Design review of a nanobody against methylglyoxal synthase

The starting design was a 122-residue nanobody seated on a mostly helical patch of bacterial methylglyoxal synthase. All structures and binding changes described here were computed, and none was checked by experiment.

Target sequence: MRAPGGIQRPRARFDSGVRTVQTRQRLAIIAHDGKKADLVAFATFNRSRLSEYELVATGATGDLLRDKVGLDVESVTPGPHGGDVQIASRVVEGEVDAVIFLVDPLDKHPHDPDIQTLLRICNVRNVPLATNIATADVLISSPLLEGLRVAS

Starting nanobody: QVQLQESGGGSVQAGGSLTLSCAASGYTEDYPIMGWFRQAPGKENEGVAAITIGSGTTTYADSVKGRFTISRDNAKDTVYLRMNSLKPEDTAIYYCASLELRGGRRDDIDYWGQGTQVTVSS

Co-folded model of the target and the binder:
């Protein structure tokens, strides 16, 4: 009754030492603890679309996506300032094409990721950012994002 | 242990409506997501709709958006799936499921009902 484990997309093939890189868009995913249930439900029902991306997530979020949804996800290692800082660093370096950061507006826990830094960086780098399920649904279904998957 | 019992299945003409219900017993606070899945003959199991218990956020498969509505009785451990504008392609066994978020990297137990048949004739 349960779907098979993680789904992988083919990487670009290599031949003759010349690399023809076919890159999927790189999607970063973060969720506050209070939004992890929403994320799992969303990802379960959008598994085929999400599997078309190279996924990176914070540790606990990545565990859920792998274990509960069966997606192939790279987890960043938390640094002294948390995994959200590592995601933000990737956005600064141009290594992430879109971000889903599900924010719990009632969460005042000191150790939950702070959206403000990532919001600023995504605005500076012009990287799409979804902060709720409705926006995330639009984002992963958008023809604009689908077109960018091929151009990278 | 959580037990899930579906009801409300049956036969209906295309364009008709049905409402499924799923009653949970033995529920624990570790299962914050309830949802519906379906399996048609010769096809893989697919998700239909889900609702998160805490936020009440709903998610739908593309094939049912605009036609199906999932809801929950706030006072009960009961989830409903209202199915409108039914098509023959909606014919399937519908399963209620409850998903546990607390679980490591192992196969954690998800709870599934026994299923209820929905048949939509043209």
């Amino acid at each position: 009754m349960r779907a098979p484990g993680g789904i992988q997309r083919p990487r670009a093939r290599f031949d003759s030492g010349v690399r023809t890189v076919q890159t999927r868009q790189r999607l970063a995913i973060i969720a506050h603890d209070g939004k992890k249930a929403d994320l799992v439900a969303f990802a379960t029902f959008n598994r085929s679309r999400l599997s078309e991306y190279e996924l990176v997530a914070t540790g606990a979020t990545g565990d859920l996506l792998r274990d509960k949804v069966g997606l192939d996800v790279e987890s960043v290692t938390p640094g002294p300032h948390g995994g959200d800082v590592q995601i933000a660093s990737r956005v600064v370096e141009g290594e992430v094409d879109a971000v889903i950061f599900l924010v719990d507006p009632l969460d005042k826990h000191p150790h939950d990721p702070d959206i403000q830094t990532l919001l600023r960086i995504c605005n500076v780098r012009n990287v799409p950012l979804a902060t709720n399920i409705a926006t995330a649904d639009v984002l992963i279904s958008s023809p604009l994002l689908e077109g960018l998957r091929v151009a990278s | 242990q959580v037990q899930l019992q579906e009801s409300g299945g049956g036969s209906v003409q295309a364009g008709g409506s049905l409402t499924l219900s799923c009653a949970a017993s033995g529920y624990t606070e570790d299962y914050p997501i309830m949802g519906w899945f379906r399996q048609a003959p010769g096809k893989e199991n697919e998700g239909v709709a889900a609702i998160t218990i805490g936020s009440g956020t709903t998610t739908y498969a593309d094939s049912v958006k605009g036609r199906f509505t999932i809801s929950r009785d706030n006072a009960k451990d009961t989830v409903y799936l209202r199915m409108n504008s039914l098509k023959p392609e909606d014919t399937a066994i519908y399963y209620c499921a409850s998903l546990e978020l607390r679980g490591g990297r192992r196969d954690d137990i998800d709870y599934w009902g026994q299923g209820t048949q929905v048949t939509v004739s043209s």

Numbering runs sequentially along each chain, not by an antibody scheme. The binder's Pro32 and Ile33 (CDR1) and Leu101 (CDR3) gathered around target Ala37. In CDR2, Thr52, Ser55 and Thr57 hydrogen-bonded to target Asp38, while Thr59 covered target Ala41, Phe42 and Phe45. The backbone of binder Glu100 hydrogen-bonded to target Lys68.

The first variant, I33L+A50N, changed Ile33, which touched target Ala37, Val40 and Ala41, and CDR2's Ala50, which lay against target Phe45. Relative to the starting design, the first incumbent, predicted binding deteriorated sharply. No reliable pose emerged. A polar amide beside a phenyl ring may have been costly, as may the altered branching at position 33.

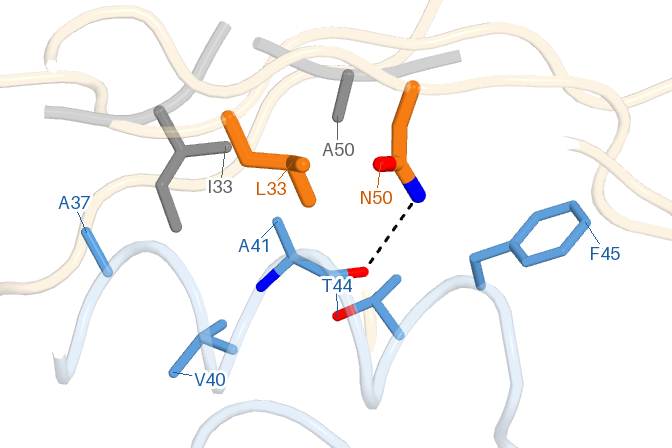
I33L+A50N near target Ala37, Val40, Ala41 and Phe45, with old side chains gray, new ones orange and target residues blue. Dashes in these pictures mark polar contacts in a single prediction; the description keeps to bonds found in a majority of the models.

L101F+D108Q altered CDR3, where Leu101 contacted target Lys36, Ala37 and Val40, and Asp108 grazed target Lys68. Computed scoring placed it below the incumbent. Gln108 rested on Lys68 and binder Arg106 paired with target Asp63, but Phe101 lost Lys36 and the binder's Glu100 hydrogen bond disappeared. The ring may have fitted less well than leucine.

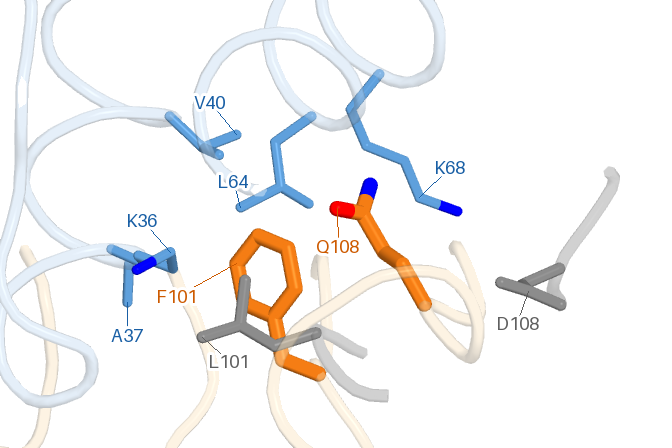
L101F+D108Q beside target Lys36, Ala37, Val40 and Lys68.

P32Y+L101V replaced the same leucine along with Pro32, which sat on target Ala37. By the model's reckoning, this variant was a weaker binder than the incumbent. The pose moved, Tyr32 found no stable partner, and Val101 touched target Ala37 and Leu64. New CDR3 contacts with target Lys68 apparently did not repay the lost packing.

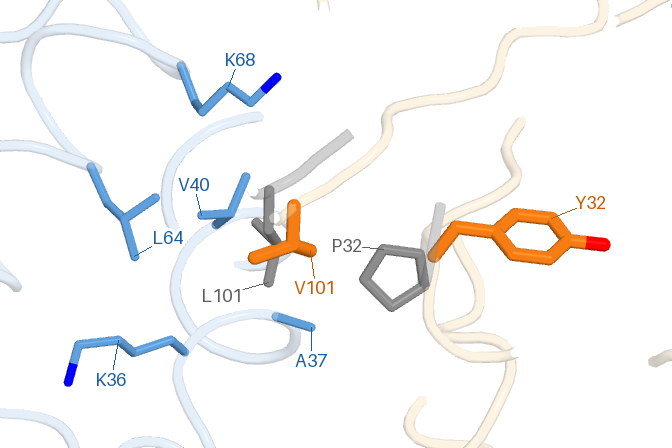
P32Y+L101V with target Ala37, Val40, Leu64 and Lys68.

D108S+I109K changed Asp108, at the edge of target Lys68, and its CDR3 neighbor Ile109, which had no lasting target contact. It seemed to leave predicted affinity higher, and became the incumbent. Neither new residue engaged the target steadily, but binder Asp110 gained a salt bridge to Lys68, so the benefit was probably indirect, through the loop's arrangement or charge.

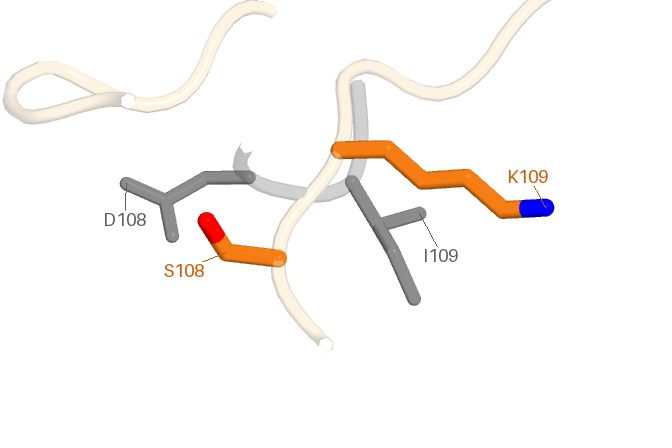
D108S+I109K, with the old binder laid onto the new pose and no target residue near enough to draw.

T57Y+R105G replaced Thr57, which touched target Asp38 and Ile133, and CDR3's Arg105, which had no regular partner on the target. Per the model, the pair probably enhanced recognition, and it was carried forward. Tyr57 gave up the hydrogen bond but spanned target Asp38, Ala41, Phe42 and Ile133. Gly105 brushed target Asp67, and binder Ser108 hydrogen-bonded to target Lys68. The ring's broad hydrophobic coverage plausibly outweighed losses elsewhere, including a framework salt bridge to target Arg49.

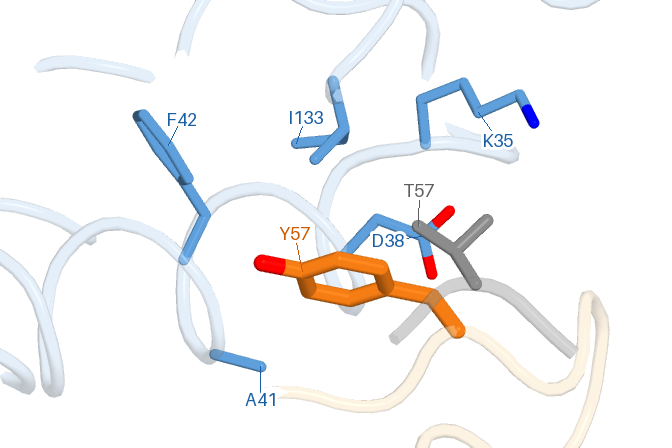
T57Y against target Asp38, Ala41, Phe42 and Ile133.

S55R+G105Y changed Ser55, hydrogen-bonded to target Asp38, and the new glycine near target Asp67. Against the incumbent, the predicted outcome was a loss. In a shifted pose, Arg55 lay on Asp38 and formed a salt bridge with target Asp104, while Tyr105 met target Leu64. These gains may not have covered the hydrogen bonds lost at binder positions 55 and 100.

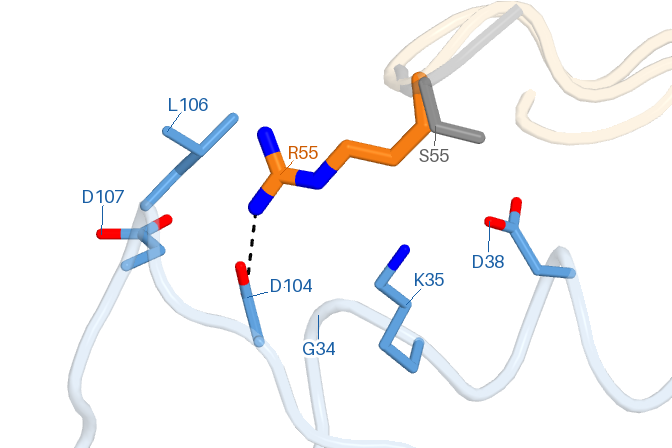
S55R near target Lys35, Asp38 and Asp104.

Y57K+G104S exchanged the tyrosine spanning target Asp38, Ala41, Phe42 and Ile133, and CDR3's Gly104, which skimmed target Asp67. Relative to the incumbent, modelled binding deteriorated greatly, and the binder could not be placed with confidence. A charge on that largely hydrophobic patch was a likely cause, though losing glycine's flexibility could have contributed.

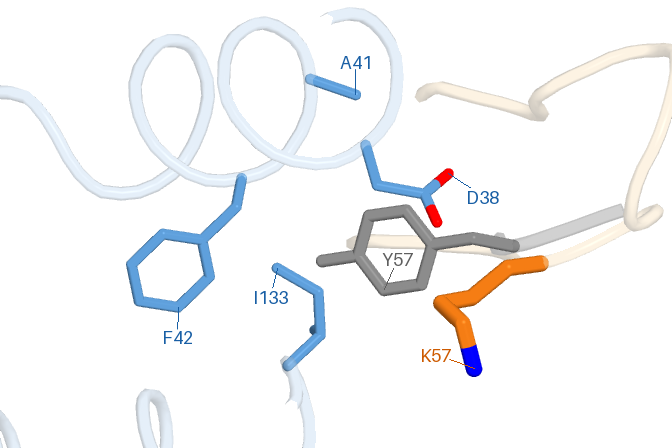
Y57K with target Asp38, Ala41, Phe42 and Ile133.

Y57I+S108M replaced that tyrosine together with Ser108, a hydrogen-bond partner of target Lys68. Scoring by the model put it below the incumbent. Ile57 kept target Asp38 and Ile133 but missed Ala41 and Phe42, and Met108 made no steady contact. Either the shorter reach or the missing hydrogen bond could have been responsible.

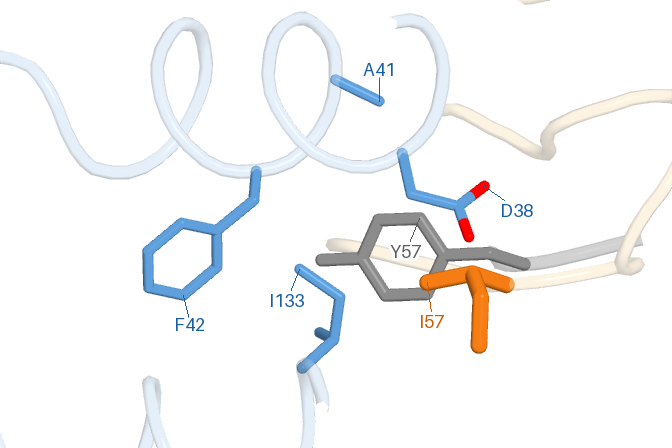
Y57I beside target Asp38, Ala41, Phe42 and Ile133.

Y57L+D110E paired another Tyr57 mutation with a lengthening of Asp110, the CDR3 acid bridged to target Lys68. The model reckoned this variant a weaker binder than the incumbent. Glu110 kept the salt bridge, but Leu57 touched only target Asp38 and Ile133, and the pose changed. Reduced coverage at position 57 was a plausible reason.

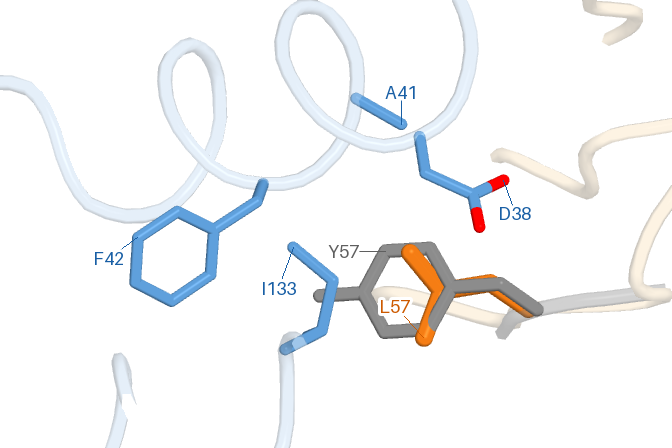
Y57L near target Asp38, Ala41, Phe42 and Ile133.

I33Y+Y57V enlarged Ile33, then resting on target Ala37 and Val40, and shrank Tyr57. It appeared to leave computed affinity far lower. Val57 retained only target Ile133, while Tyr33 lay on target Val40 and Ala41. The binder shifted, perhaps because CDR1 gained bulk just as CDR2 lost its hold.

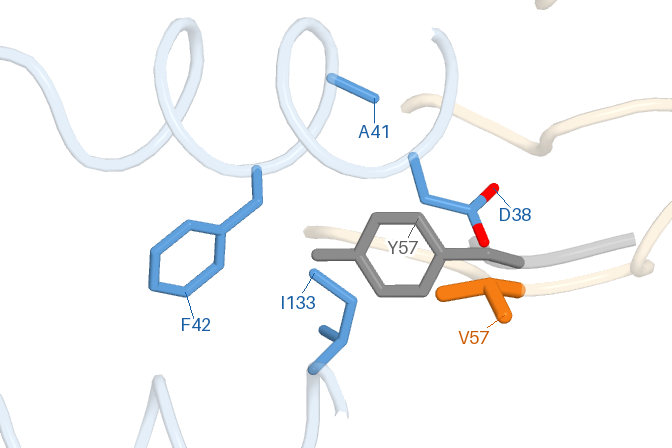
Y57V with target Asp38, Ala41, Phe42 and Ile133.

P32A+T52V changed two residues on target Ala37, of which Thr52 also touched and hydrogen-bonded to target Asp38. Per the model, it probably improved recognition, and it became the incumbent. Ala32 had no steady contact, and Val52 kept the packing without the hydrogen bond. The pose shifted, bringing binder Ile33 onto target Ala41 and binder Leu99 onto target Val40 and Lys68, while binder Glu100 and Ser108 lost their bonds to that lysine. Better hydrophobic seating may have outweighed the polar losses.

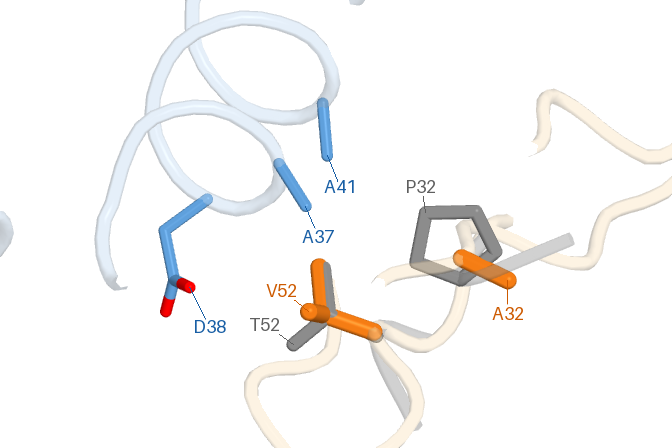
P32A+T52V against target Ala37, Asp38 and Ala41.

D30S+L101I altered CDR1's Asp30, which had no consistent target contact, and Leu101, now on target Lys36, Ala37 and Leu64. The predicted outcome was a wash, so the incumbent stayed. Ser30 remained unengaged and Ile101 kept Ala37 and Leu64, suggesting that the Lys36 contact was dispensable.

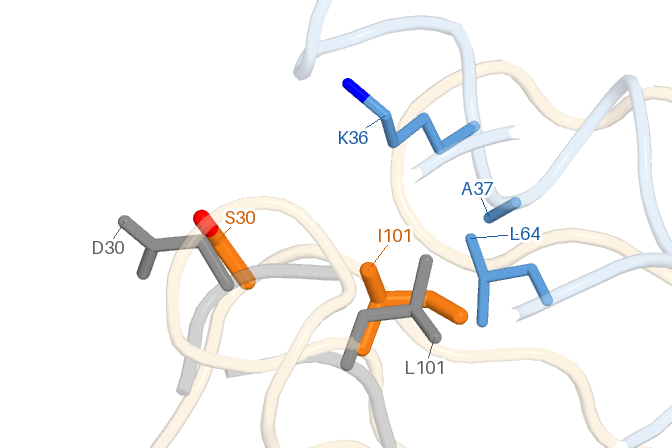
D30S+L101I with target Lys36, Ala37 and Leu64.

Y57L+R106H revisited the tyrosine over target Ala41 and Phe42, alongside CDR3's Arg106, which just reached target Ala60. Relative to the incumbent, predicted binding deteriorated. His106 settled on Ala60, but Leu57 again missed Ala41 and Phe42, and binder Leu101 left target Leu64. A repeated loss with a different companion mutation pointed toward position 57.

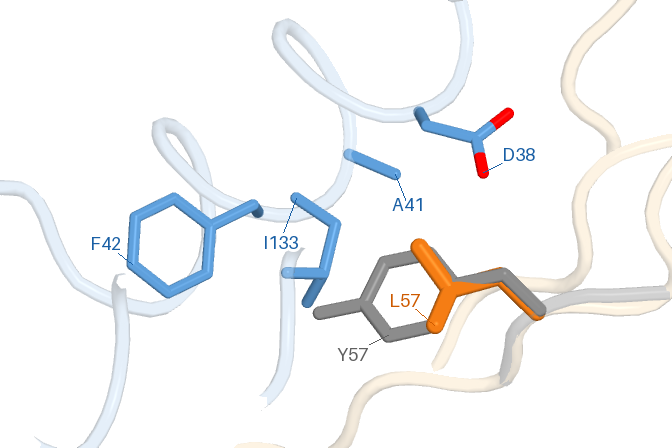
Y57L beside target Asp38, Ala41, Phe42 and Ile133.

Y31F+L99P changed CDR1's Tyr31, which touched target Gly34, and CDR3's Leu99, which lay on target Val40 and Lys68. Computed scoring placed it level with the incumbent, which was retained. Phe31 lost steady contact and Pro99 only grazed Lys68. Other residues may have compensated, since binder Leu101 regained Val40 and the CDR3 backbone hydrogen-bonded to target Asp67 and Lys68.

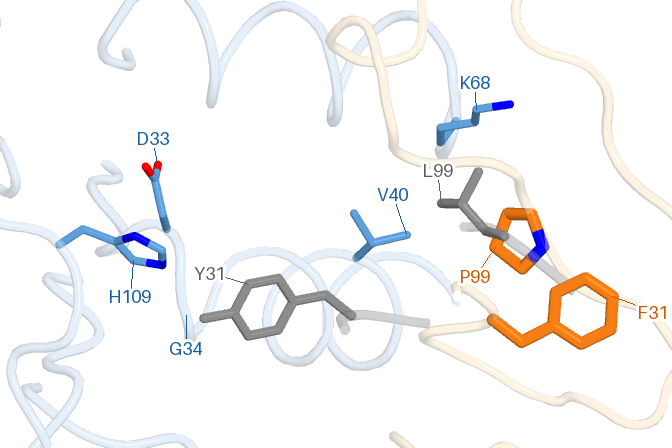
Y31F+L99P near target Gly34, Val40 and Lys68.

T59N+S108G replaced Thr59, seated on target Ala41 and Phe45, and Ser108, in light contact with target Leu64 and Lys68. By the model's reckoning, it bound more weakly than the incumbent. Asn59 kept only Phe45, although the Gly108 backbone hydrogen-bonded to Lys68. Threonine's methyl group probably suited this nonpolar surface better than an amide.

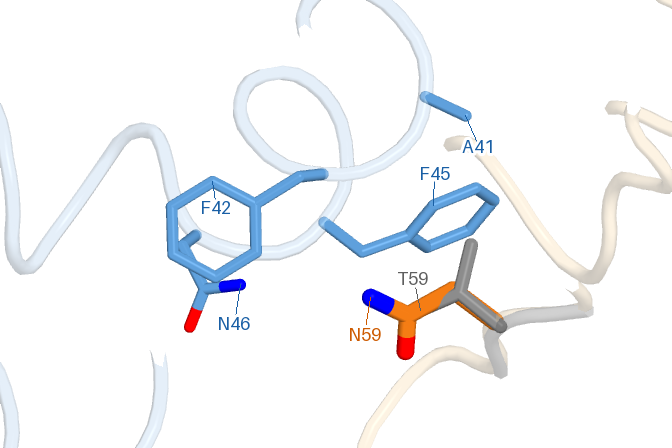
T59N against target Ala41, Phe42 and Phe45.

The best design overall combined P32A+T52V+T57Y+R105G+D108S+I109K. It was predicted to bind far better than the start, with a confidently modelled interface.

Final nanobody: QVQLQESGGGSVQAGGSLTLSCAASGYTEDYAIMGWFRQAPGKENEGVAAIVIGSGYTTYADSVKGRFTISRDNAKDTVYLRMNSLKPEDTAIYYCASLELRGGGRDSKDYWGQGTQVTVSS

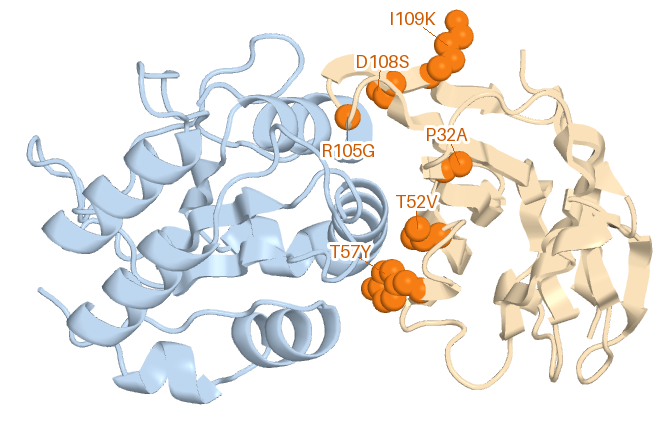
The final complex, with the target pale blue, the binder pale orange and side chains that differ from the start as orange spheres.

The predictions favored hydrophobic coverage of the target helix from Ala37 to Phe45, carried largely by CDR2. The clearest preference was tyrosine at binder position 57, reaching from target Asp38 and Ile133 across Ala41 and Phe42. Around it, the favored binder had compact side chains in Ile33, Ala50, Val52 and Thr59, and leucine or isoleucine at 101. Its polar anchors were Ser55, hydrogen-bonded to target Asp38, and Asp110, salt-bridged to target Lys68. Binder positions 30, 31 and 99 tolerated the changes tried.

Because mutations always came in pairs, each single-position preference remains an inference. On that basis, the predictions argued against aliphatic or charged replacements for binder Tyr57, amides at 50 or 59 facing target Phe45, arginine at 55, and aromatic bulk at 32, 33 or 101.